A glutamate on one helix marked the binding site on the target, a STAS domain-containing protein from Crossiella. Beside that helix ran a β-strand rich in valine and threonine. The binder was a 120-residue nanobody. All structures and binding effects reported here came from computational prediction, and none was measured in an experiment.

Target sequence: MNSATPQDHTPTAAGAAPMTVTVVSHPEGVVLTLVGEVDMLTTPDLRKTLKEVLSTEPPVIVLDLTEVDFFGSSGLAALAETHQQAGRTDLRVVTTSAAVLRPLHVTALDRLIGVFPTVTAALEAPV

Starting nanobody: QVQLQESGGGLVQPGGSLRLSCAASGSIPSIIAMGWYRQAPGKQREQVATIRSDRIIYYADSVKGRFTISRDNAKNTVYLQMNSLKPEDTAVYYCNAGEGLVGPLPDDSWGQGTQVTVSS

This is the structural model for those sequences.
């Protein structure tokens, strides 16, 4: 496993590598927009938020990853867990970046979870 | 127990701005979510915006892009910056504190409410 991270990034100050989650309820479903990095430090907040949104039983959850710079194995696990627990809720992902598309493809999660280029496309797709 | 003190409501013209503040005091858990709900005459109270941390935020679709919620953790104060105000934003705005991001829970704490009126 090639897990070494290049050291050319400016080190982030303590607590300065945040992941922001913004939740917006639409008539078609709920959109979660993430900004930043999804890793072991930030995934617990994502898991808790997805669980809370799932508890409202929306027809669709759109996870907008357009502004996500890094999507690690903990994030993939959170998506897989959410898909397994979704019941009638359809979990969808929005991304065009390789940082997210490649992990989804390598794990074959893109075969289980719909991937869309825009939030509009993800909300308009049939349930 | 959490006690909530609201301020910043008032009368404003359409297109105008207001900033609501809500200071929390008492025994405040580190993971408490704080936010704003509103109730217009004849309508049910609806969620407007809630912040669990500086990074985990909810907005109602009707206010996304116009309202911004923020929190000063040192002061345990939550702010709602309301821009591009419309007549349909007229309501009593209530500060809320609890554990839920995406809706009110039975054990939440509530403020007394502050009137926001948007009219010419």

Residues were numbered sequentially along each chain, without an antibody numbering scheme. In the starting model, the nanobody's CDR2 lay along target strand residues M19 to S25, while CDR2 and CDR3 both reached the helix bearing the glutamate, E52. Each design made one substitution in the best nanobody so far, called the reference, and was compared with it.

## Design 1: R55G

R55G, in CDR2, had a negative predicted effect. The arginine had rested against target P18, M19 and T20, formed a salt bridge with D45 and hydrogen-bonded to V21 through the backbone. Glycine held no lasting contact, and binder D54 now lay against target D45, a pairing of negative charges. The loss of even the backbone bond suggested that glycine left the loop too flexible.

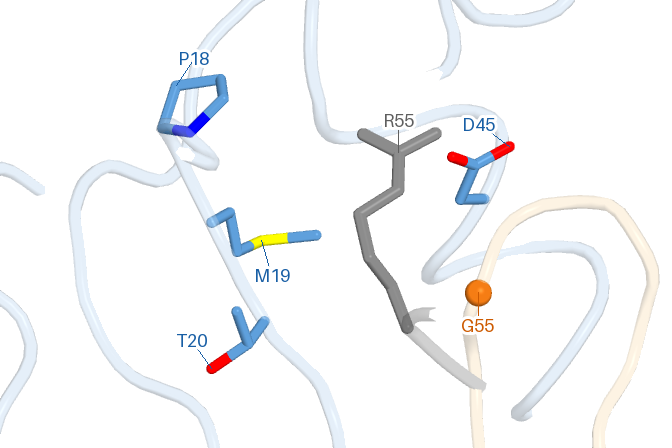
R55G near target P18, M19, T20 and D45, with the old side chain in gray, the new one in orange and target residues in blue. The close-ups each come from a single predicted structure, whose polar contacts are dashed; the text follows the consensus of the predictions, so the two can differ.

## Design 2: Y58R

The predicted effect of Y58R, also in CDR2, was strongly negative. The tyrosine had covered target V23 and S25, whereas the arginine variant could not be placed reliably. A flexible, charged side chain was probably a poor cover for the nonpolar valine.

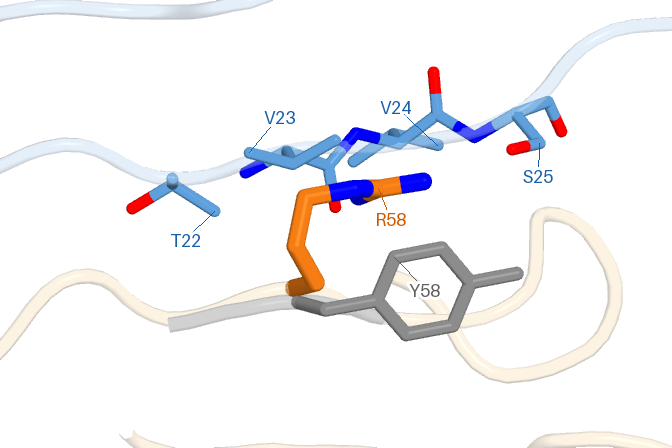
Y58R laid onto the reference pose, with target T22, V23, V24 and S25.

## Design 3: R55H

R55H produced a large negative predicted effect. No dependable complex emerged to compare with the arginine's contacts along target P18 to V21 and with D45. Histidine's rigid ring may have fitted badly at the start of the strand.

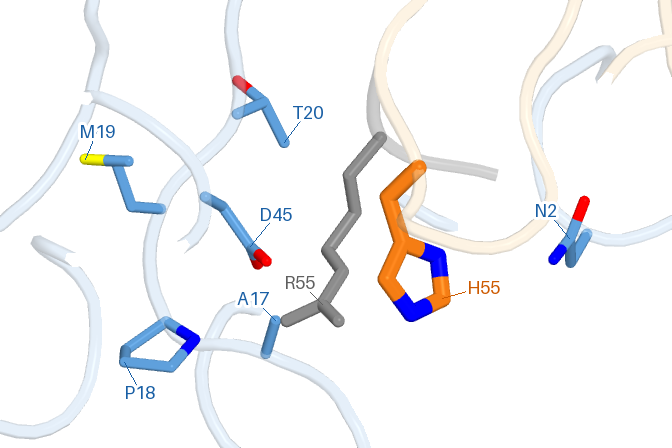
R55H with target N2, A17, P18, M19, T20 and D45.

## Design 4: Y58E

For Y58E, the predicted effect was strongly negative. The ring that had lain over target V23 and S25 was gone, and the binding mode became uncertain. Since both charges had now fared badly here, loss of nonpolar surface seemed a likelier cause than the sign of the charge.

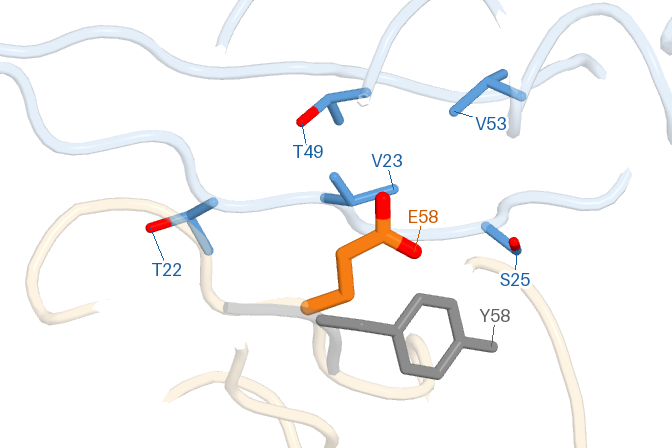
Y58E laid onto the reference pose, with target T22, V23, S25, T49 and V53.

## Design 5: R52N

Replacing CDR2 residue R52 with asparagine had a negative predicted effect. The arginine had formed a salt bridge with target E52, although it also pressed against the positively charged target K48. Asparagine, shorter and neutral, engaged neither. Binder R55 also lost its contact with M19 and its backbone bond to V21, and binder D54 approached the acidic target D45. The salt bridge had apparently helped to position the whole loop.

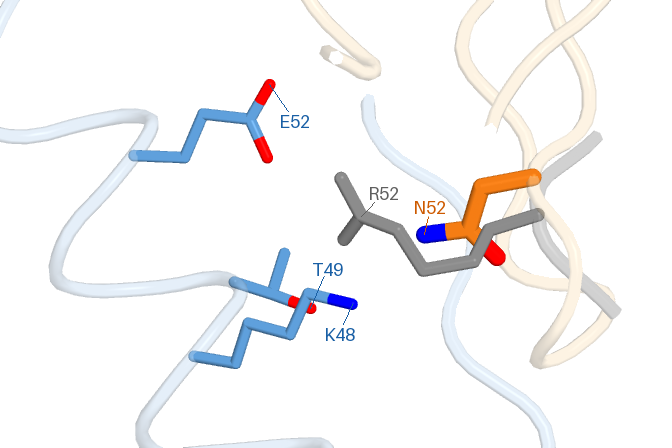
R52N with target K48, T49 and E52.

## Design 6: R52K

R52K had a positive predicted effect, and this design became the reference. Lysine preserved the salt bridge with target E52 and no longer pressed against K48, though their charges remained close. Binder Y58 gained a hydrogen bond to target S25, and CDR3 residue L101 came into contact with V23. The slimmer side chain may have supplied the charge with less crowding, letting the rest of the binder settle.

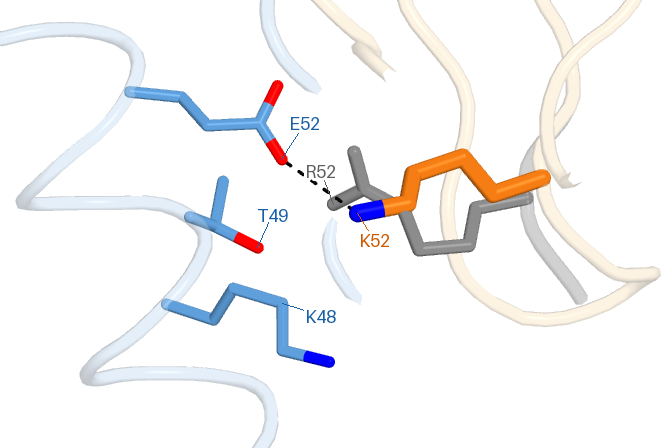
R52K with target K48, T49 and E52.

## Design 7: I56G

With I56G, in CDR2, the predicted effect was strongly negative. Isoleucine had leaned on target D45, while glycine only grazed V21. Binder R55 lost contact with target P18, and Y59 with T22, although V102 gained contact with E52. The branched side chain probably both filled space beside the helix and kept CDR2 extended.

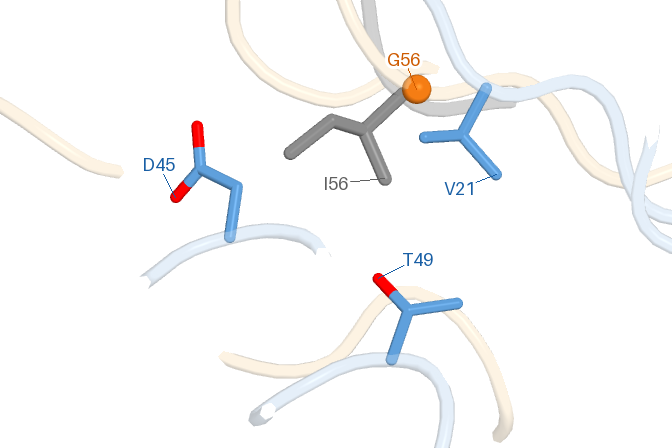
I56G with target V21, D45 and T49.

## Design 8: K52L

K52L carried a large negative predicted effect. Leucine could not replace the lysine's salt bridge with target E52, and the nanobody adopted a different pose, with the leucine against target S73, L76 and A77. Together with the asparagine result, this suggested that a positive charge here helped to hold the binder at its original site.

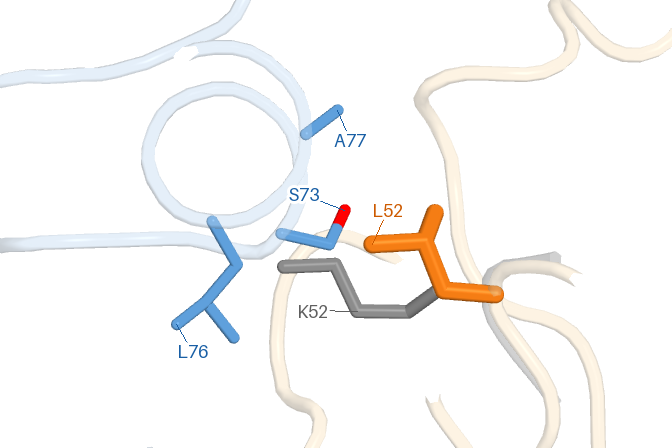
K52L with target S73, L76 and A77, the old binder laid onto the new pose.

## Design 9: Y58N

The predicted effect of Y58N was strongly negative. In the reference, tyrosine lay across target V23 and S25 and hydrogen-bonded to the serine. With asparagine, no trustworthy pose was found. A small polar group able to form hydrogen bonds was apparently no replacement for the ring's broad surface.

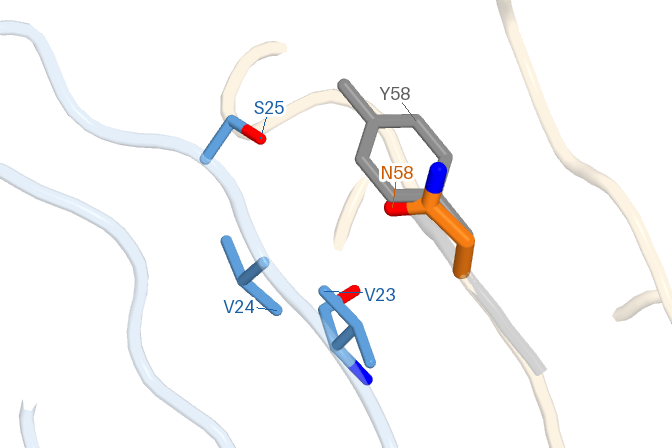
Y58N with target V23, V24 and S25.

## Design 10: R55D

R55D had a strongly negative predicted effect. In the current reference, the arginine touched target P18 and T20, hydrogen-bonded to the M19 backbone and paired its own backbone with V21, but no longer bridged to D45. The aspartate variant had no well-defined position on the target. An acid next to binder D54 and near target D45 may have concentrated too much negative charge.

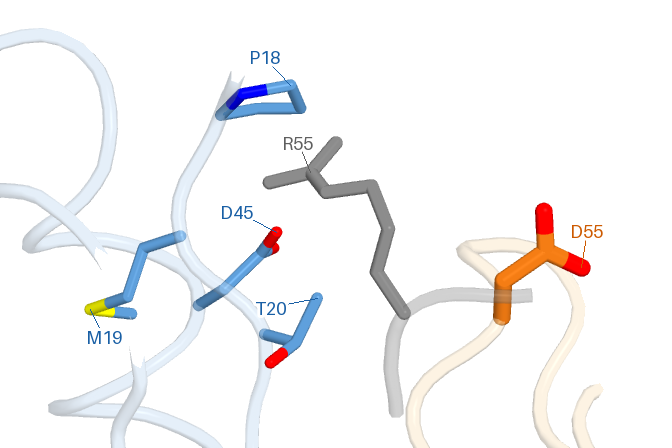
R55D laid onto the reference pose, with target P18, M19, T20 and D45.

## Design 11: I57Y

For I57Y, in CDR2, the predicted effect was large and negative. Isoleucine had bonded to target V21 and V23 through its backbone, as neighboring strands do in a β-sheet. Tyrosine has the same backbone groups, yet the complex could not be modelled with confidence. Those bonds alone did not explain the result, though the bulky ring may have disturbed the pairing.

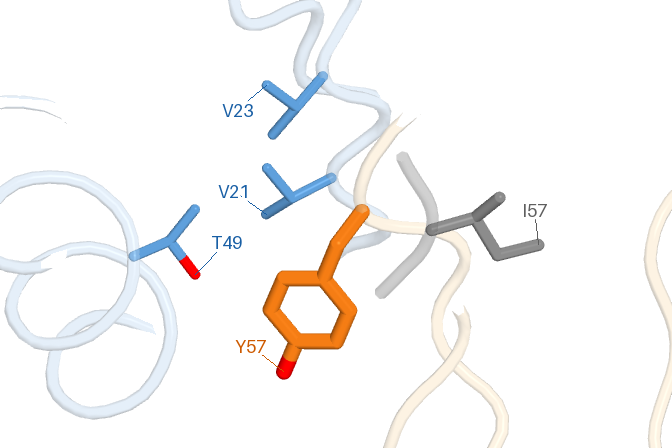
I57Y laid onto the reference pose, with target V21, V23 and T49.

## Design 12: R55S

The predicted effect of R55S was essentially neutral, and the reference was unchanged. Serine gave up the arginine's contacts with target P18 and M19 but still touched T20 and kept the backbone bond to V21. Neither length nor positive charge therefore appeared essential in this background. The tolerated residues shared that backbone bond, which had not been securely modelled with glycine, histidine or aspartate.

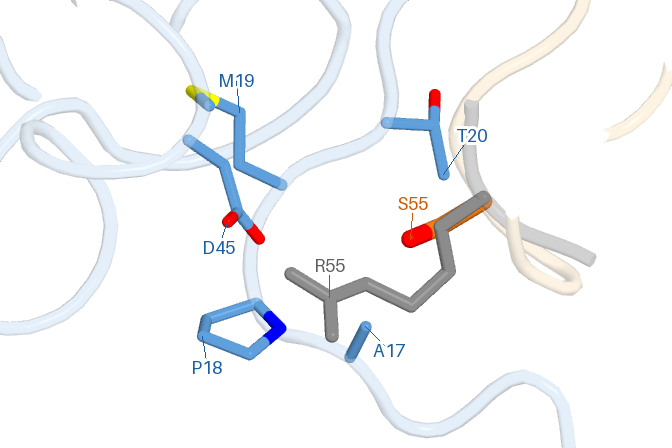
R55S with target A17, P18, M19, T20 and D45.

## Design 13: V102K

V102K, in CDR3, gave a strongly negative predicted effect. Valine had sat against target T56, with a backbone hydrogen bond linking it to E52. Lysine might have been expected to suit the nearby glutamate, but no reliable pose resulted. This spot on the helix seemed to favor a compact nonpolar group over another charge.

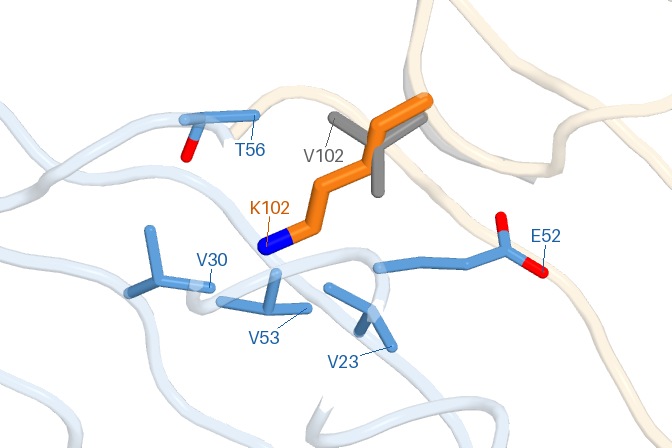
V102K laid onto the reference pose, with target V23, V30, E52, V53 and T56.

## Design 14: Y59Q

At the end of CDR2, Y59Q had a large negative predicted effect. Tyrosine had lain against target T22 while its backbone bonded to V23 and S25. Glutamine maintained none of this, and the nanobody shifted. Binder Y58 and D61 lost their hydrogen bonds to S25, and R55 left P18. The ring had probably steadied the pairing of the strands.

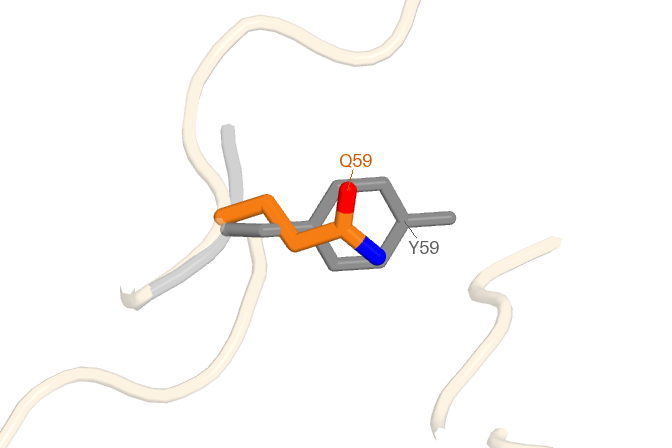
Y59Q with the old binder laid onto the new pose and no target residue close enough to be drawn.

## Design 15: L105S

The predicted effect of L105S, in CDR3, was positive, and this design became the reference, retaining K52. Neither leucine nor serine made persistent contact with the target. Elsewhere, binder R55 moved from target P18 to A17, touching it and hydrogen-bonding to its backbone. The contacts did not explain how the substitution caused this, although an indirect change in CDR3 shape was possible.

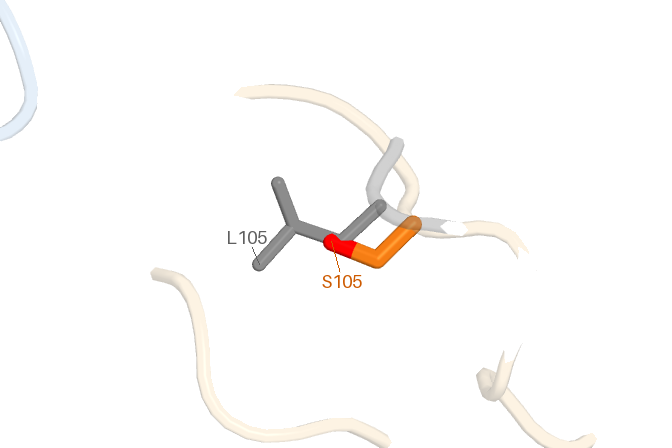
L105S, with no target residue close enough to be drawn.

## Design 16: I57H

I57H had a negative predicted effect. Histidine retained the isoleucine's backbone bonds to target V21 and V23, but binder R55 lost its hold on A17. Both ring-bearing replacements had thus fared worse than isoleucine, whose β-branched side chain may have better supported the strand conformation.

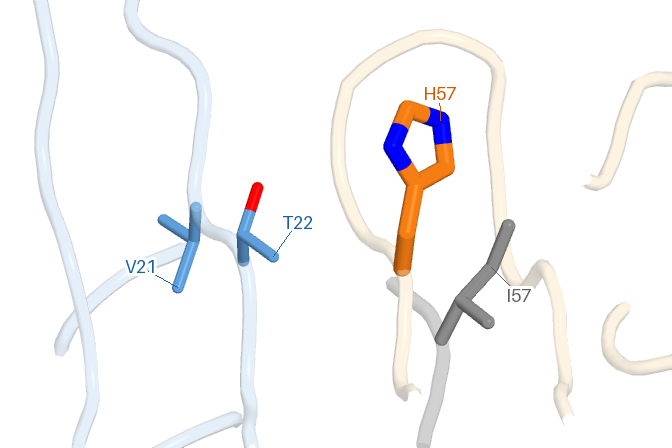
I57H with target V21 and T22.

## Design 17: S53N

S53N, in CDR2, had little predicted effect in either direction and was not kept. Neither residue engaged the target consistently. Binder R55 exchanged its hydrogen bond to target A17 for a salt bridge with D45, and V102 lost contact with T56. These gains and losses may have roughly cancelled.

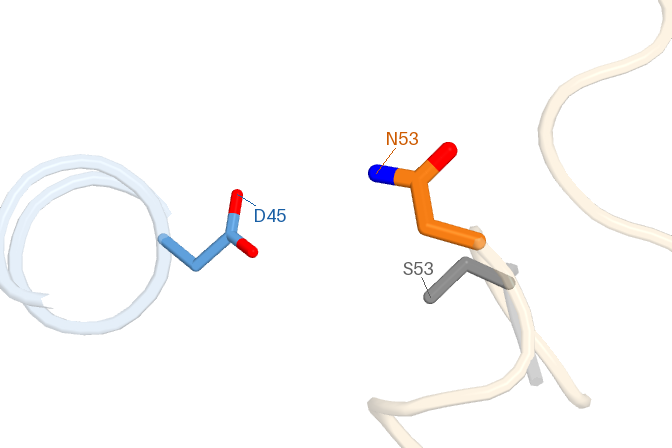
S53N with target D45.

## Design 18: Y58I

With Y58I, the predicted effect was negative. Isoleucine still covered target V23 but lacked the tyrosine's contact and hydrogen bond with S25. Binder L101 lost V23 and R55 lost its bond to A17, while V102 gained contact with E52. The penalty was milder than for arginine, glutamate or asparagine, suggesting that nonpolar bulk met part of the need and that tyrosine's reach and hydroxyl supplied the rest.

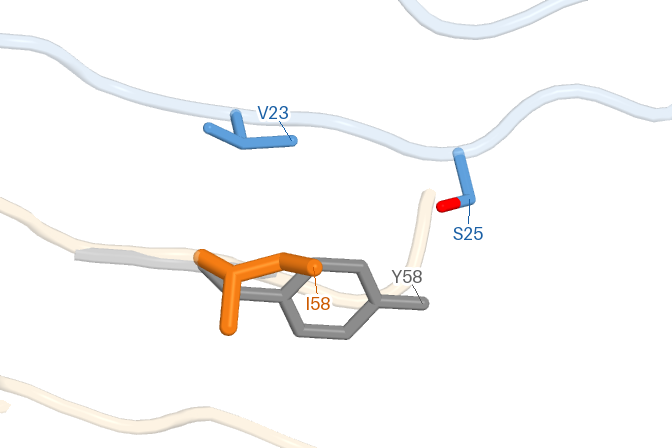
Y58I with target V23 and S25.

## The resulting nanobody

The best design overall was design 15, which combined R52K and L105S. Its predicted effect relative to the starting nanobody was strongly positive, and its interface was modelled with confidence.

Final nanobody: QVQLQESGGGLVQPGGSLRLSCAASGSIPSIIAMGWYRQAPGKQREQVATIKSDRIIYYADSVKGRFTISRDNAKNTVYLQMNSLKPEDTAVYYCNAGEGLVGPSPDDSWGQGTQVTVSS

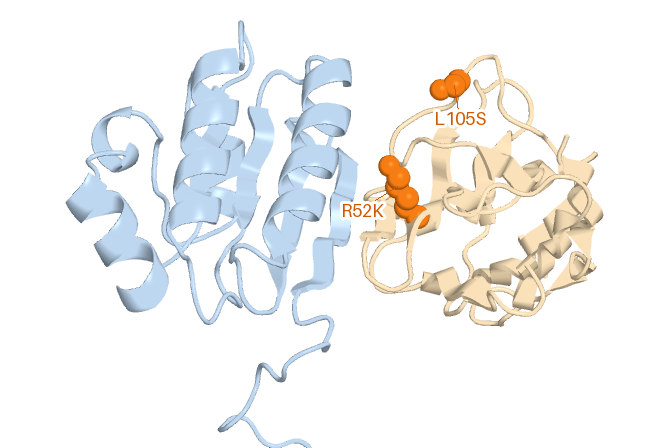
The final complex, with the target in pale blue, the binder in pale orange and the side chains that differ from the start as orange spheres.

## What the predictions favored

The predictions favored a binder that extended the target's β-sheet, with the backbones of R55, I57, Y59 and D61 pairing along target V21, V23 and S25. Side chains appeared to support this pairing: isoleucine at binder positions 56 and 57, tyrosine at 58 to cover V23 and bond to S25, and tyrosine at 59 against T22. Position 55 accepted arginine or serine. Framework residues D61 and K64 also met target H26 and V24, respectively, but were not varied.

On the helix, the preferred arrangement was a positive charge at binder position 52 facing target E52, with lysine ahead of arginine, and a compact valine at 102 against T56. Binder L101 linked the helix and strand by contacting E52 and V23. Away from the interface, serine was preferred to leucine at 105 for reasons that remained unclear.

The predictions argued against a neutral residue at binder position 52, glycine at 55 or 56, histidine or aspartate at 55, rings at 57, charged or small polar residues at 58, glutamine at 59 and lysine at 102.